# A minibinder for a bacterial SRPBCC domain-containing protein

The surface covered by this 90-residue minibinder was made up of helices, loops and a little strand of a bacterial SRPBCC domain-containing protein. It mixed aromatic and aliphatic side chains with serines and aspartates. All structures and binding effects described here were predicted by computation, and none was measured.

Target sequence: MDTSTIPGFGLGVRSLVKTMEVAALPDDVWAAWTSNEGITSWWGPAAVNIELRIGGAYEILFSLDPPEGERGSEGCRVLAYVPGESLSFTWNAPPHLPLRSSNTWVVLSFDDAGSGRTAVRLVHTGFLDGPDWDDYMAYFDSAWGYVLDLLRDHWS

Starting binder: NEEKERKKLEKKIEKIIEEIEELKKENGLSSYSYFDQLKELFGDAKKDKDIVALKTVKIKLKNQLAMTLADIKYLKLKEEKEEEKEEEEQ

Folding the sequences together gives this model.
Amino acid sequence: MDTSTIPGFGLGVRSLVKTMEVAALPDDVWAAWTSNEGITSWWGPAAVNIELRIGGAYEILFSLDPPEGERGSEGCRVLAYVPGESLSFTWNAPPHLPLRSSNTWVVLSFDDAGSGRTAVRLVHTGFLDGPDWDDYMAYFDSAWGYVLDLLRDHWS
Amino acid sequence: NEEKERKKLEKKIEKIIEEIEELKKENGLSSYSYFDQLKELFGDAKKDKDIVALKTVKIKLKNQLAMTLADIKYLKLKEEKEEEKEEEEQ
Repeated sequence: MDTSTIPGFGLGVRSLVKTMEVAALPDDVWAAWTSNEGITSWWGPAAVNIELRIGGAYEILFSLDPPEGERGSEGCRVLAYVPGESLSFTWNAPPHLPLRSSNTWVVLSFDDAGSGRTAVRLVHTGFLDGPDWDDYMAYFDSAWGYVLDLLRDHWS
Repeated sequence: NEEKERKKLEKKIEKIIEEIEELKKENGLSSYSYFDQLKELFGDAKKDKDIVALKTVKIKLKNQLAMTLADIKYLKLKEEKEEEKEEEEQ
């Protein structure tokens, strides 16, 4: 098998990994990431368009004032999912950073941690080498931390 | 009681707005018109005593705070890299 054809298995890509626990069951936490109502309830975007199917939209818009294409995750798509267990989607840089047209992607895992809790693992990957990629990684190292605090607070 | 809970929620939202404004001022960030719109929605929800609208605007303001904090951390990292580069060139 030629492993060079598998995304994220590729040479020269880097990843961010975030782990945390939330006080909710895996099915409920997974649902919070996979519907318009779910995202709205904890993340609070200005608009959301999620079509839960392979290649469906995964668009979270944080302001409607900028021109279309500069509002959030326009053009991002669902890559894969296993209900209650995992979700993967493409992701883009915020409008004010370079490399916004370059693909990265997120893989989320939701595991039963016992006592009505879920262990959430977020892997954001596809970052290449170079200073603009370093800045892109640094932005999301911080941003995912704050975003996942919102997720934790939703059930606290 | 409902009035107590609503007033507590209003005070939490006010603190979030103040924190965002202070962070933007301290870090030279421009005000984005969407943040101004959320403040207007808060004012309307408060006037109308609309607890559902208050809960909605709180979630959206918490997102704005998270984004503001992420932007600030990014800007500070860029400033540190520029300072290191200047020191190496001297």

The binder's third helix supplied most of the starting interface, running past target S41–P45 and along a helical stretch from target D135 to D153. Binder S33 and Y34, on the second helix, met the target loop around D65. At each step, a script made replacements in the parent sequence, meaning the best binder up to that point.

## 1. Y34R/I59A/K60R

Predicted binding was much weaker with Y34R/I59A/K60R, and the parent sequence was retained. Binder Y34 had rested against target A46 and S63, I59 against target S41 and W42, and K60 against target G44 and P45. The variant had no reliable docked structure. Losing an aromatic ring and most of a branched hydrophobic side chain may have weakened the packing, but the replacements could not be judged separately.

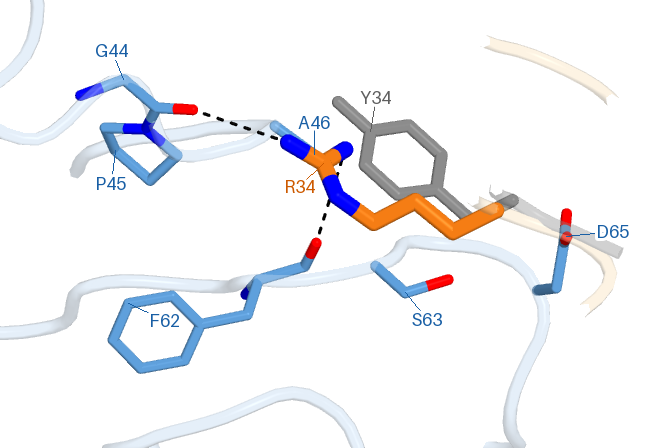
Y34R near target A46, S63 and D65, with the old side chain in gray, the new one in orange and target residues in blue. Throughout, dashed lines are the polar contacts of just the one model drawn; the text counts only contacts that most of the models share.

## 2. Y34D/Y74F

Y34D/Y74F was expected to enhance affinity and became the parent sequence. Binder D34 gave up the contact with target A46 and hydrogen-bonded to target S63 and the L64 backbone, although its charge sat close to that of target D65. Binder F74 kept the tyrosine's contacts with target L97, D135 and Y139, suggesting that the hydroxyl was dispensable. Elsewhere, binder N63 lost its hydrogen bond to the target W43 backbone. Either replacement could have supplied the gain.

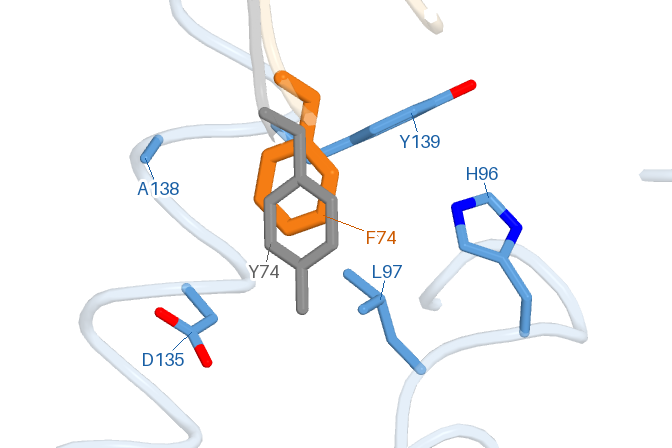
Y74F among target L97, D135 and Y139.

## 3. I59E/N63K/K78E

I59E/N63K/K78E made predicted binding far weaker and was discarded. In the parent sequence, binder I59 and N63 lay against target S41–G44, and binder K78 formed a salt bridge with target D135. The variant could not be placed with confidence. Putting charges beside the target's tryptophans and turning a salt bridge into a pair of acids were both plausible causes.

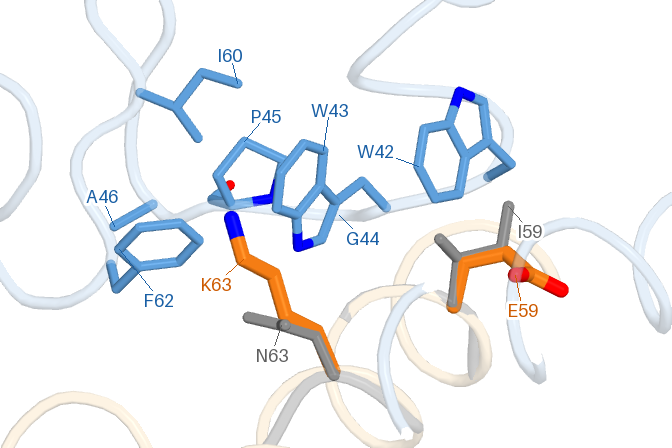
N63K and I59E laid onto the earlier design's pose, near target W42, W43 and G44.

## 4. S33I/I59V/L69V

A large reduction in affinity was expected from S33I/I59V/L69V, so it was not carried forward. Binder I33 kept the backbone hydrogen bond to target D65 but could not make serine's side-chain bond. The shorter V59 reached target W42 but no longer S41, while V69 still touched target Y146. Binder D34 gained a backbone bond to target D65, but A70 lost contact with target A143, and F74 with target D135. Looser packing along the third helix may have outweighed the new bond.

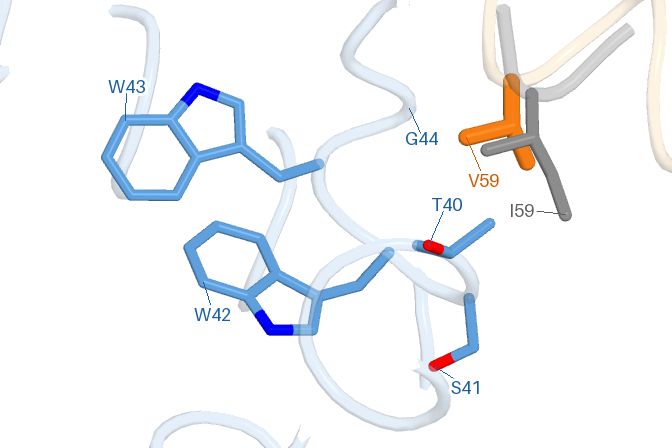
I59V beside target S41 and W42.

## 5. D34Y/N63L/K81Q

With D34Y/N63L/K81Q, predicted binding was stronger, and the variant became the parent sequence. Binder Y34 regained its original contacts, and the acid beside target D65 was gone. Binder N63 had touched target W43 and hydrogen-bonded to the G44 backbone, whereas L63 nestled among target W43, P45, F62 and L150, nonpolar surroundings well suited to leucine.

Binder Q81 only grazed target D135, where the lysine had formed a salt bridge, and Q64 gained a hydrogen bond to the target F62 backbone. The wider hydrophobic packing was a plausible source of the gain, although N63L was not tested alone.

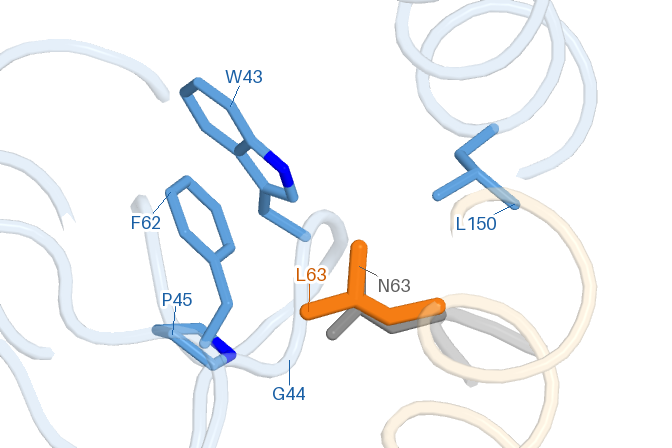
N63L among target W43, P45, F62 and L150.

## 6. Q64M/A70F

Predicted binding was much weaker for Q64M/A70F, which was rejected. No dependable model of the complex emerged. Methionine lacked the amide with which binder Q64 could bond to the target F62 backbone. Binder A70 had sat against target A143 and Y146, where a phenyl ring may have been too large to fit. Either change could have been responsible.

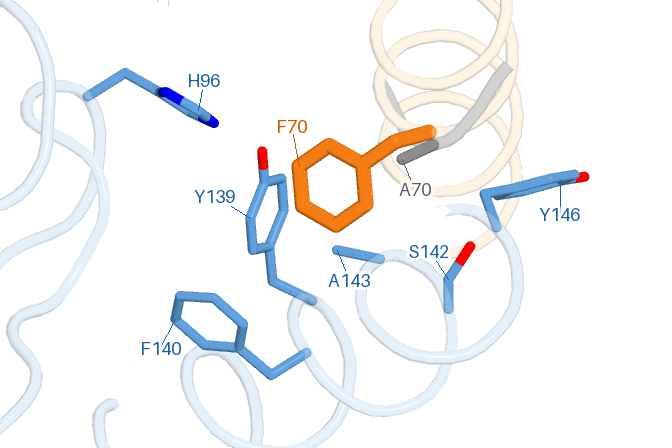
A70F laid onto the earlier design's pose, near target Y139, A143 and Y146.

## 7. K62E/L77I

K62E/L77I was expected to reduce affinity sharply and was dropped. Binder K62 had lain along target L150 and paired with target D153, while L77 had only brushed target A138. The variant's position on the target was uncertain. A glutamate repelling target D153 seemed the likelier cause, although an effect of the β-branched isoleucine on the binder helix could not be excluded.

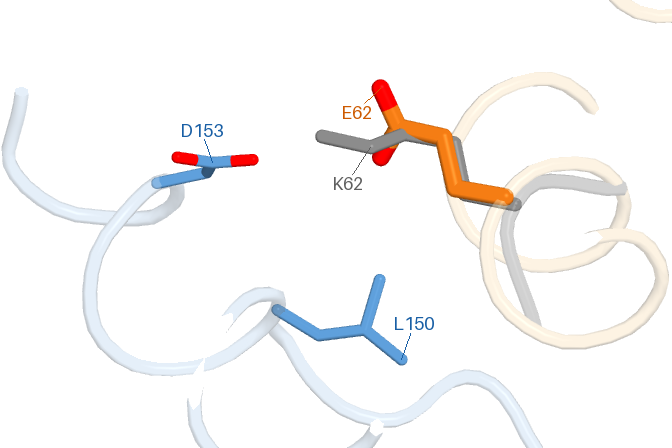
K62E laid onto the earlier design's pose, beside target L150 and D153.

## 8. I59Y

I59Y alone gave weaker predicted binding and was not kept. The binder adopted a different pose, with Y59 against target D111, A119 and R121 instead of S41 and W42. This suggested that the original site accommodated isoleucine better than a large aromatic ring. The earlier alanine, glutamate and valine variants agreed with that preference, though each had carried other replacements.

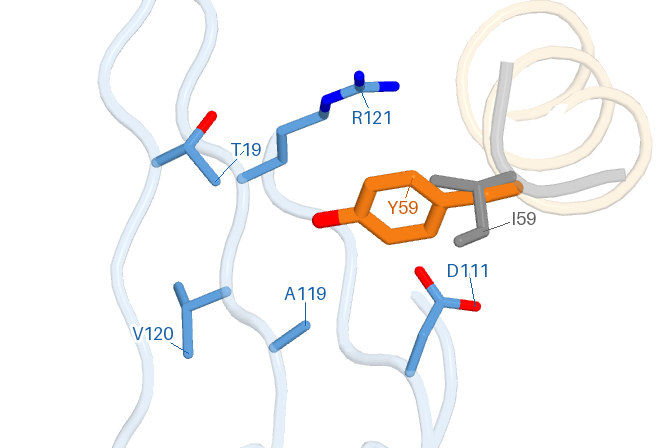
I59Y near target D111, A119 and R121, with the old binder laid onto the new pose.

## 9. S33N

S33N left predicted binding about the same, and the parent sequence stayed in place. Binder N33 preserved the backbone hydrogen bond to target D65 but lost the side-chain one. The serine hydroxyl therefore appeared to contribute little, and its loss alone was unlikely to explain step 4.

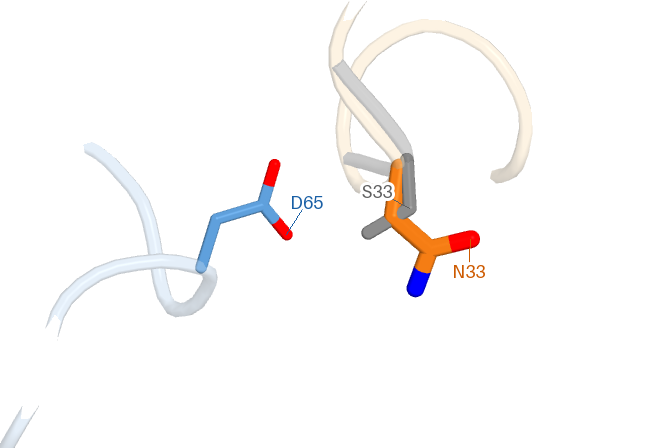
S33N beside target D65.

## 10. L69K

No appreciable change in affinity was expected from L69K, and it was not adopted. Binder K69 leaned on target Y146 as the leucine had. Lysine's methylene groups could presumably cover the ring while its charged tip stayed in solvent.

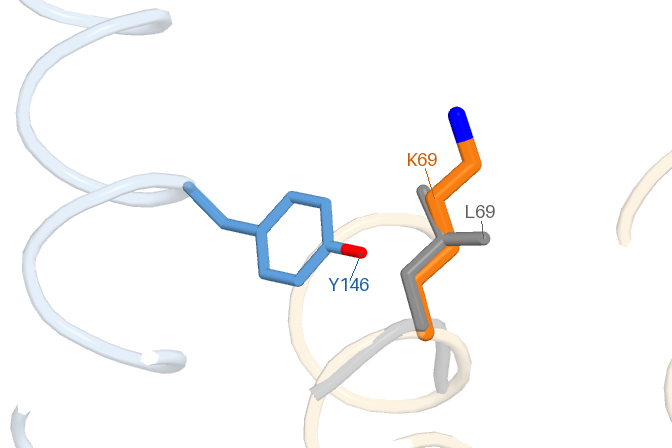
L69K against target Y146.

## 11. Y34K

For Y34K, predicted binding was far weaker, so the tyrosine stayed. Binder Y34 had contacted target A46 and S63, with its backbone bonded to target D65, but the lysine variant gave no trustworthy pose. The nearby target acid was evidently not enough to make a positive charge useful, and the arginine variant in step 1 had also fared poorly. Since aspartate had been accommodated in step 2, loss of the ring was not a full explanation. A long, basic side chain may have fitted this spot badly.

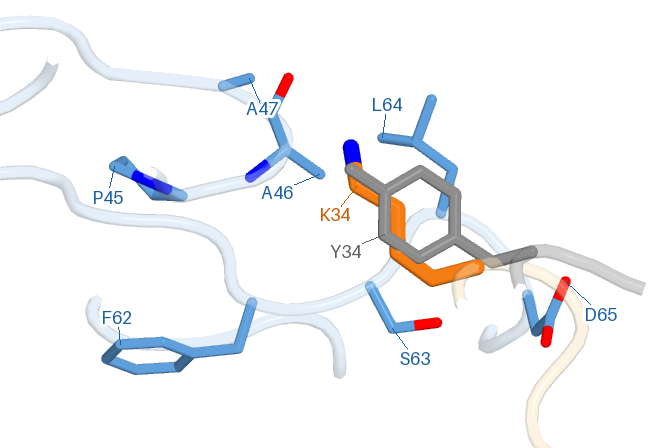
Y34K laid onto the earlier design's pose, near target A46, S63 and D65.

## 12. A66K

A66K was expected to reduce affinity greatly and was set aside. Binder A66 had made only marginal contact with target Y146 and L150, yet the variant could not be docked with confidence. The alanine probably occupied a tight, nonpolar gap with no room for a long, charged side chain. Its light contact had not meant that the position was free to vary.

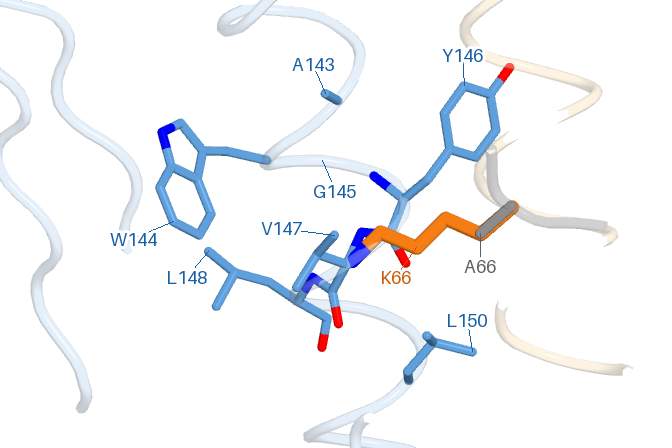
A66K laid onto the earlier design's pose, near target Y146, V147 and L150.

## 13. K73D

Predicted binding was stronger with K73D, which entered the parent sequence. Binder K73 had simply rested against target S142. D73 hydrogen-bonded to both target S142 and Y146 and also lay against the tyrosine. This replacement accounted for the gain by itself, probably because the short carboxylate was well placed to accept hydrogen bonds from the target's hydroxyl groups.

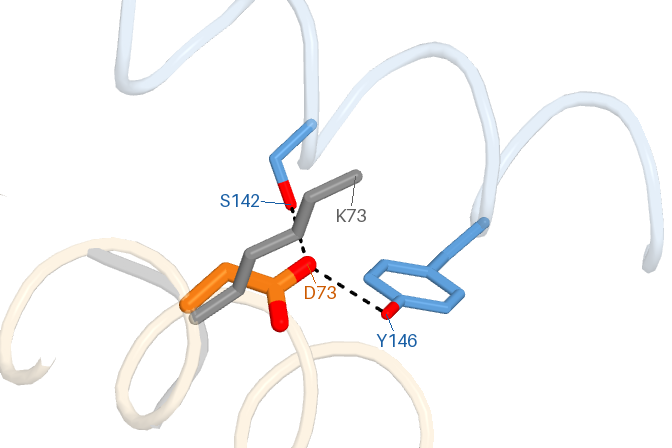
K73D beside target S142 and Y146.

## 14. L69K

L69K, now on the parent sequence carrying D73, left the expected affinity essentially unchanged and was not kept. Binder K69 again maintained the leucine's contact with target Y146. Having an aspartate one helical turn away brought the lysine no evident benefit.

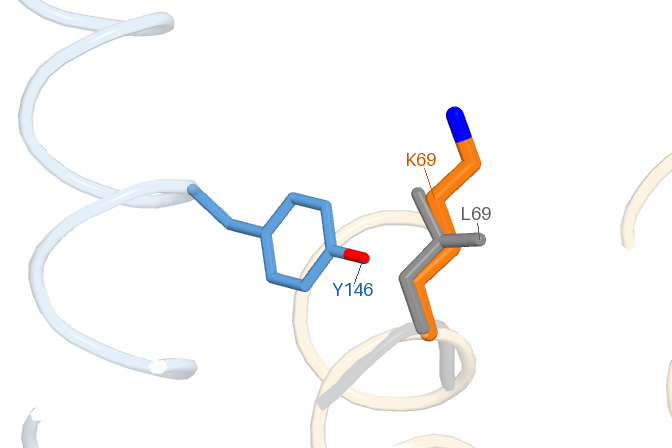
L69K next to target Y146.

## 15. M67Q/F74V/Q81R

M67Q/F74V/Q81R led to much weaker predicted binding, and the parent sequence stood. Binder Q67 still touched target F62, though with a more polar side chain. V74 contacted target D135, A138 and Y139 but fell short of L97, which the phenyl ring had reached. R81 lay against target P131 and formed a salt bridge with D135.

Binder Q37 and D71 gained hydrogen bonds to target D65 and H96, respectively, and A70 met target Y139. However, binder I59 lost target S41 and W42, and L63 lost target P45. The added polar contacts apparently did not make up for the lost packing, though no single replacement could be blamed.

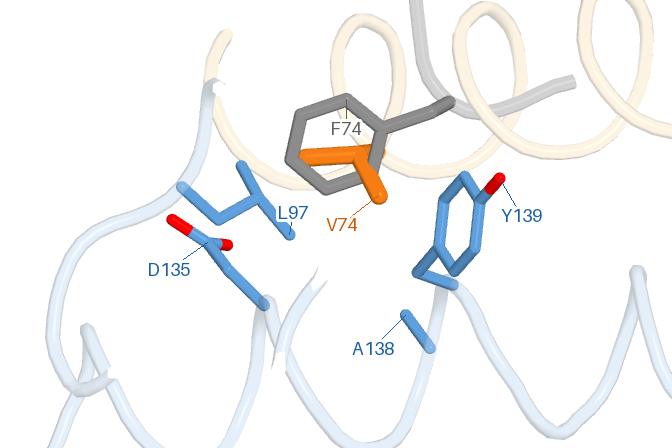
F74V near target L97, D135, A138 and Y139.

## Final design and target preferences

The best design overall came from step 13 and differed from the start by N63L/K73D/Y74F/K81Q. Its predicted binding was much stronger than the starting binder's, and its interface was modelled with confidence.

Final binder: NEEKERKKLEKKIEKIIEEIEELKKENGLSSYSYFDQLKELFGDAKKDKDIVALKTVKIKLKLQLAMTLADIDFLKLKEEQEEEKEEEEQ

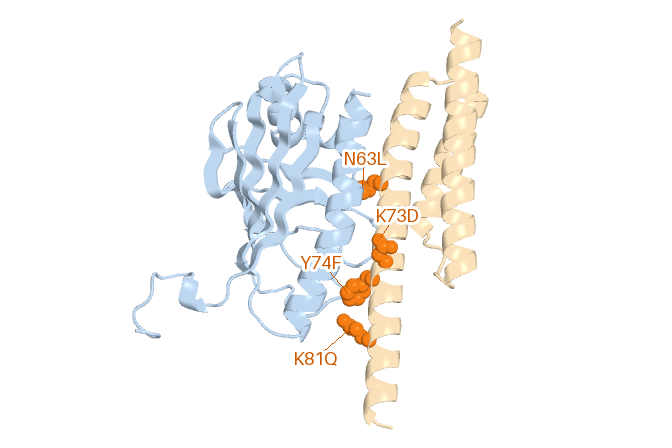
The whole final complex, with the target in pale blue, the binder in pale orange and side chains that differ from the start as orange spheres.

The predictions favored a hydrophobic face on the binder's third helix. This comprised I59 against target S41 and W42, L63 among target W43, P45, F62 and L150, M67 against target F62, and an aromatic residue at binder 74 reaching target L97 and Y139. Small side chains were favored at binder 66 and 70, close to target Y146. On the second helix, Y34 covered target A46 and S63.

Among polar residues, the clearest preference was for binder D73 facing target S142 and Y146. The best design also kept binder K62 and K78 opposite target D153 and D135, with K60 and Q64 bonded to the target backbone, although none of these was tested alone. Binder position 33 tolerated asparagine, and position 69 lysine.

The predictions argued most directly against lysine at binder 34 or 66 and tyrosine at 59. Combined replacements also cautioned against acids at 62 or 78, a bulky ring at 70, and smaller side chains at 59 or 74.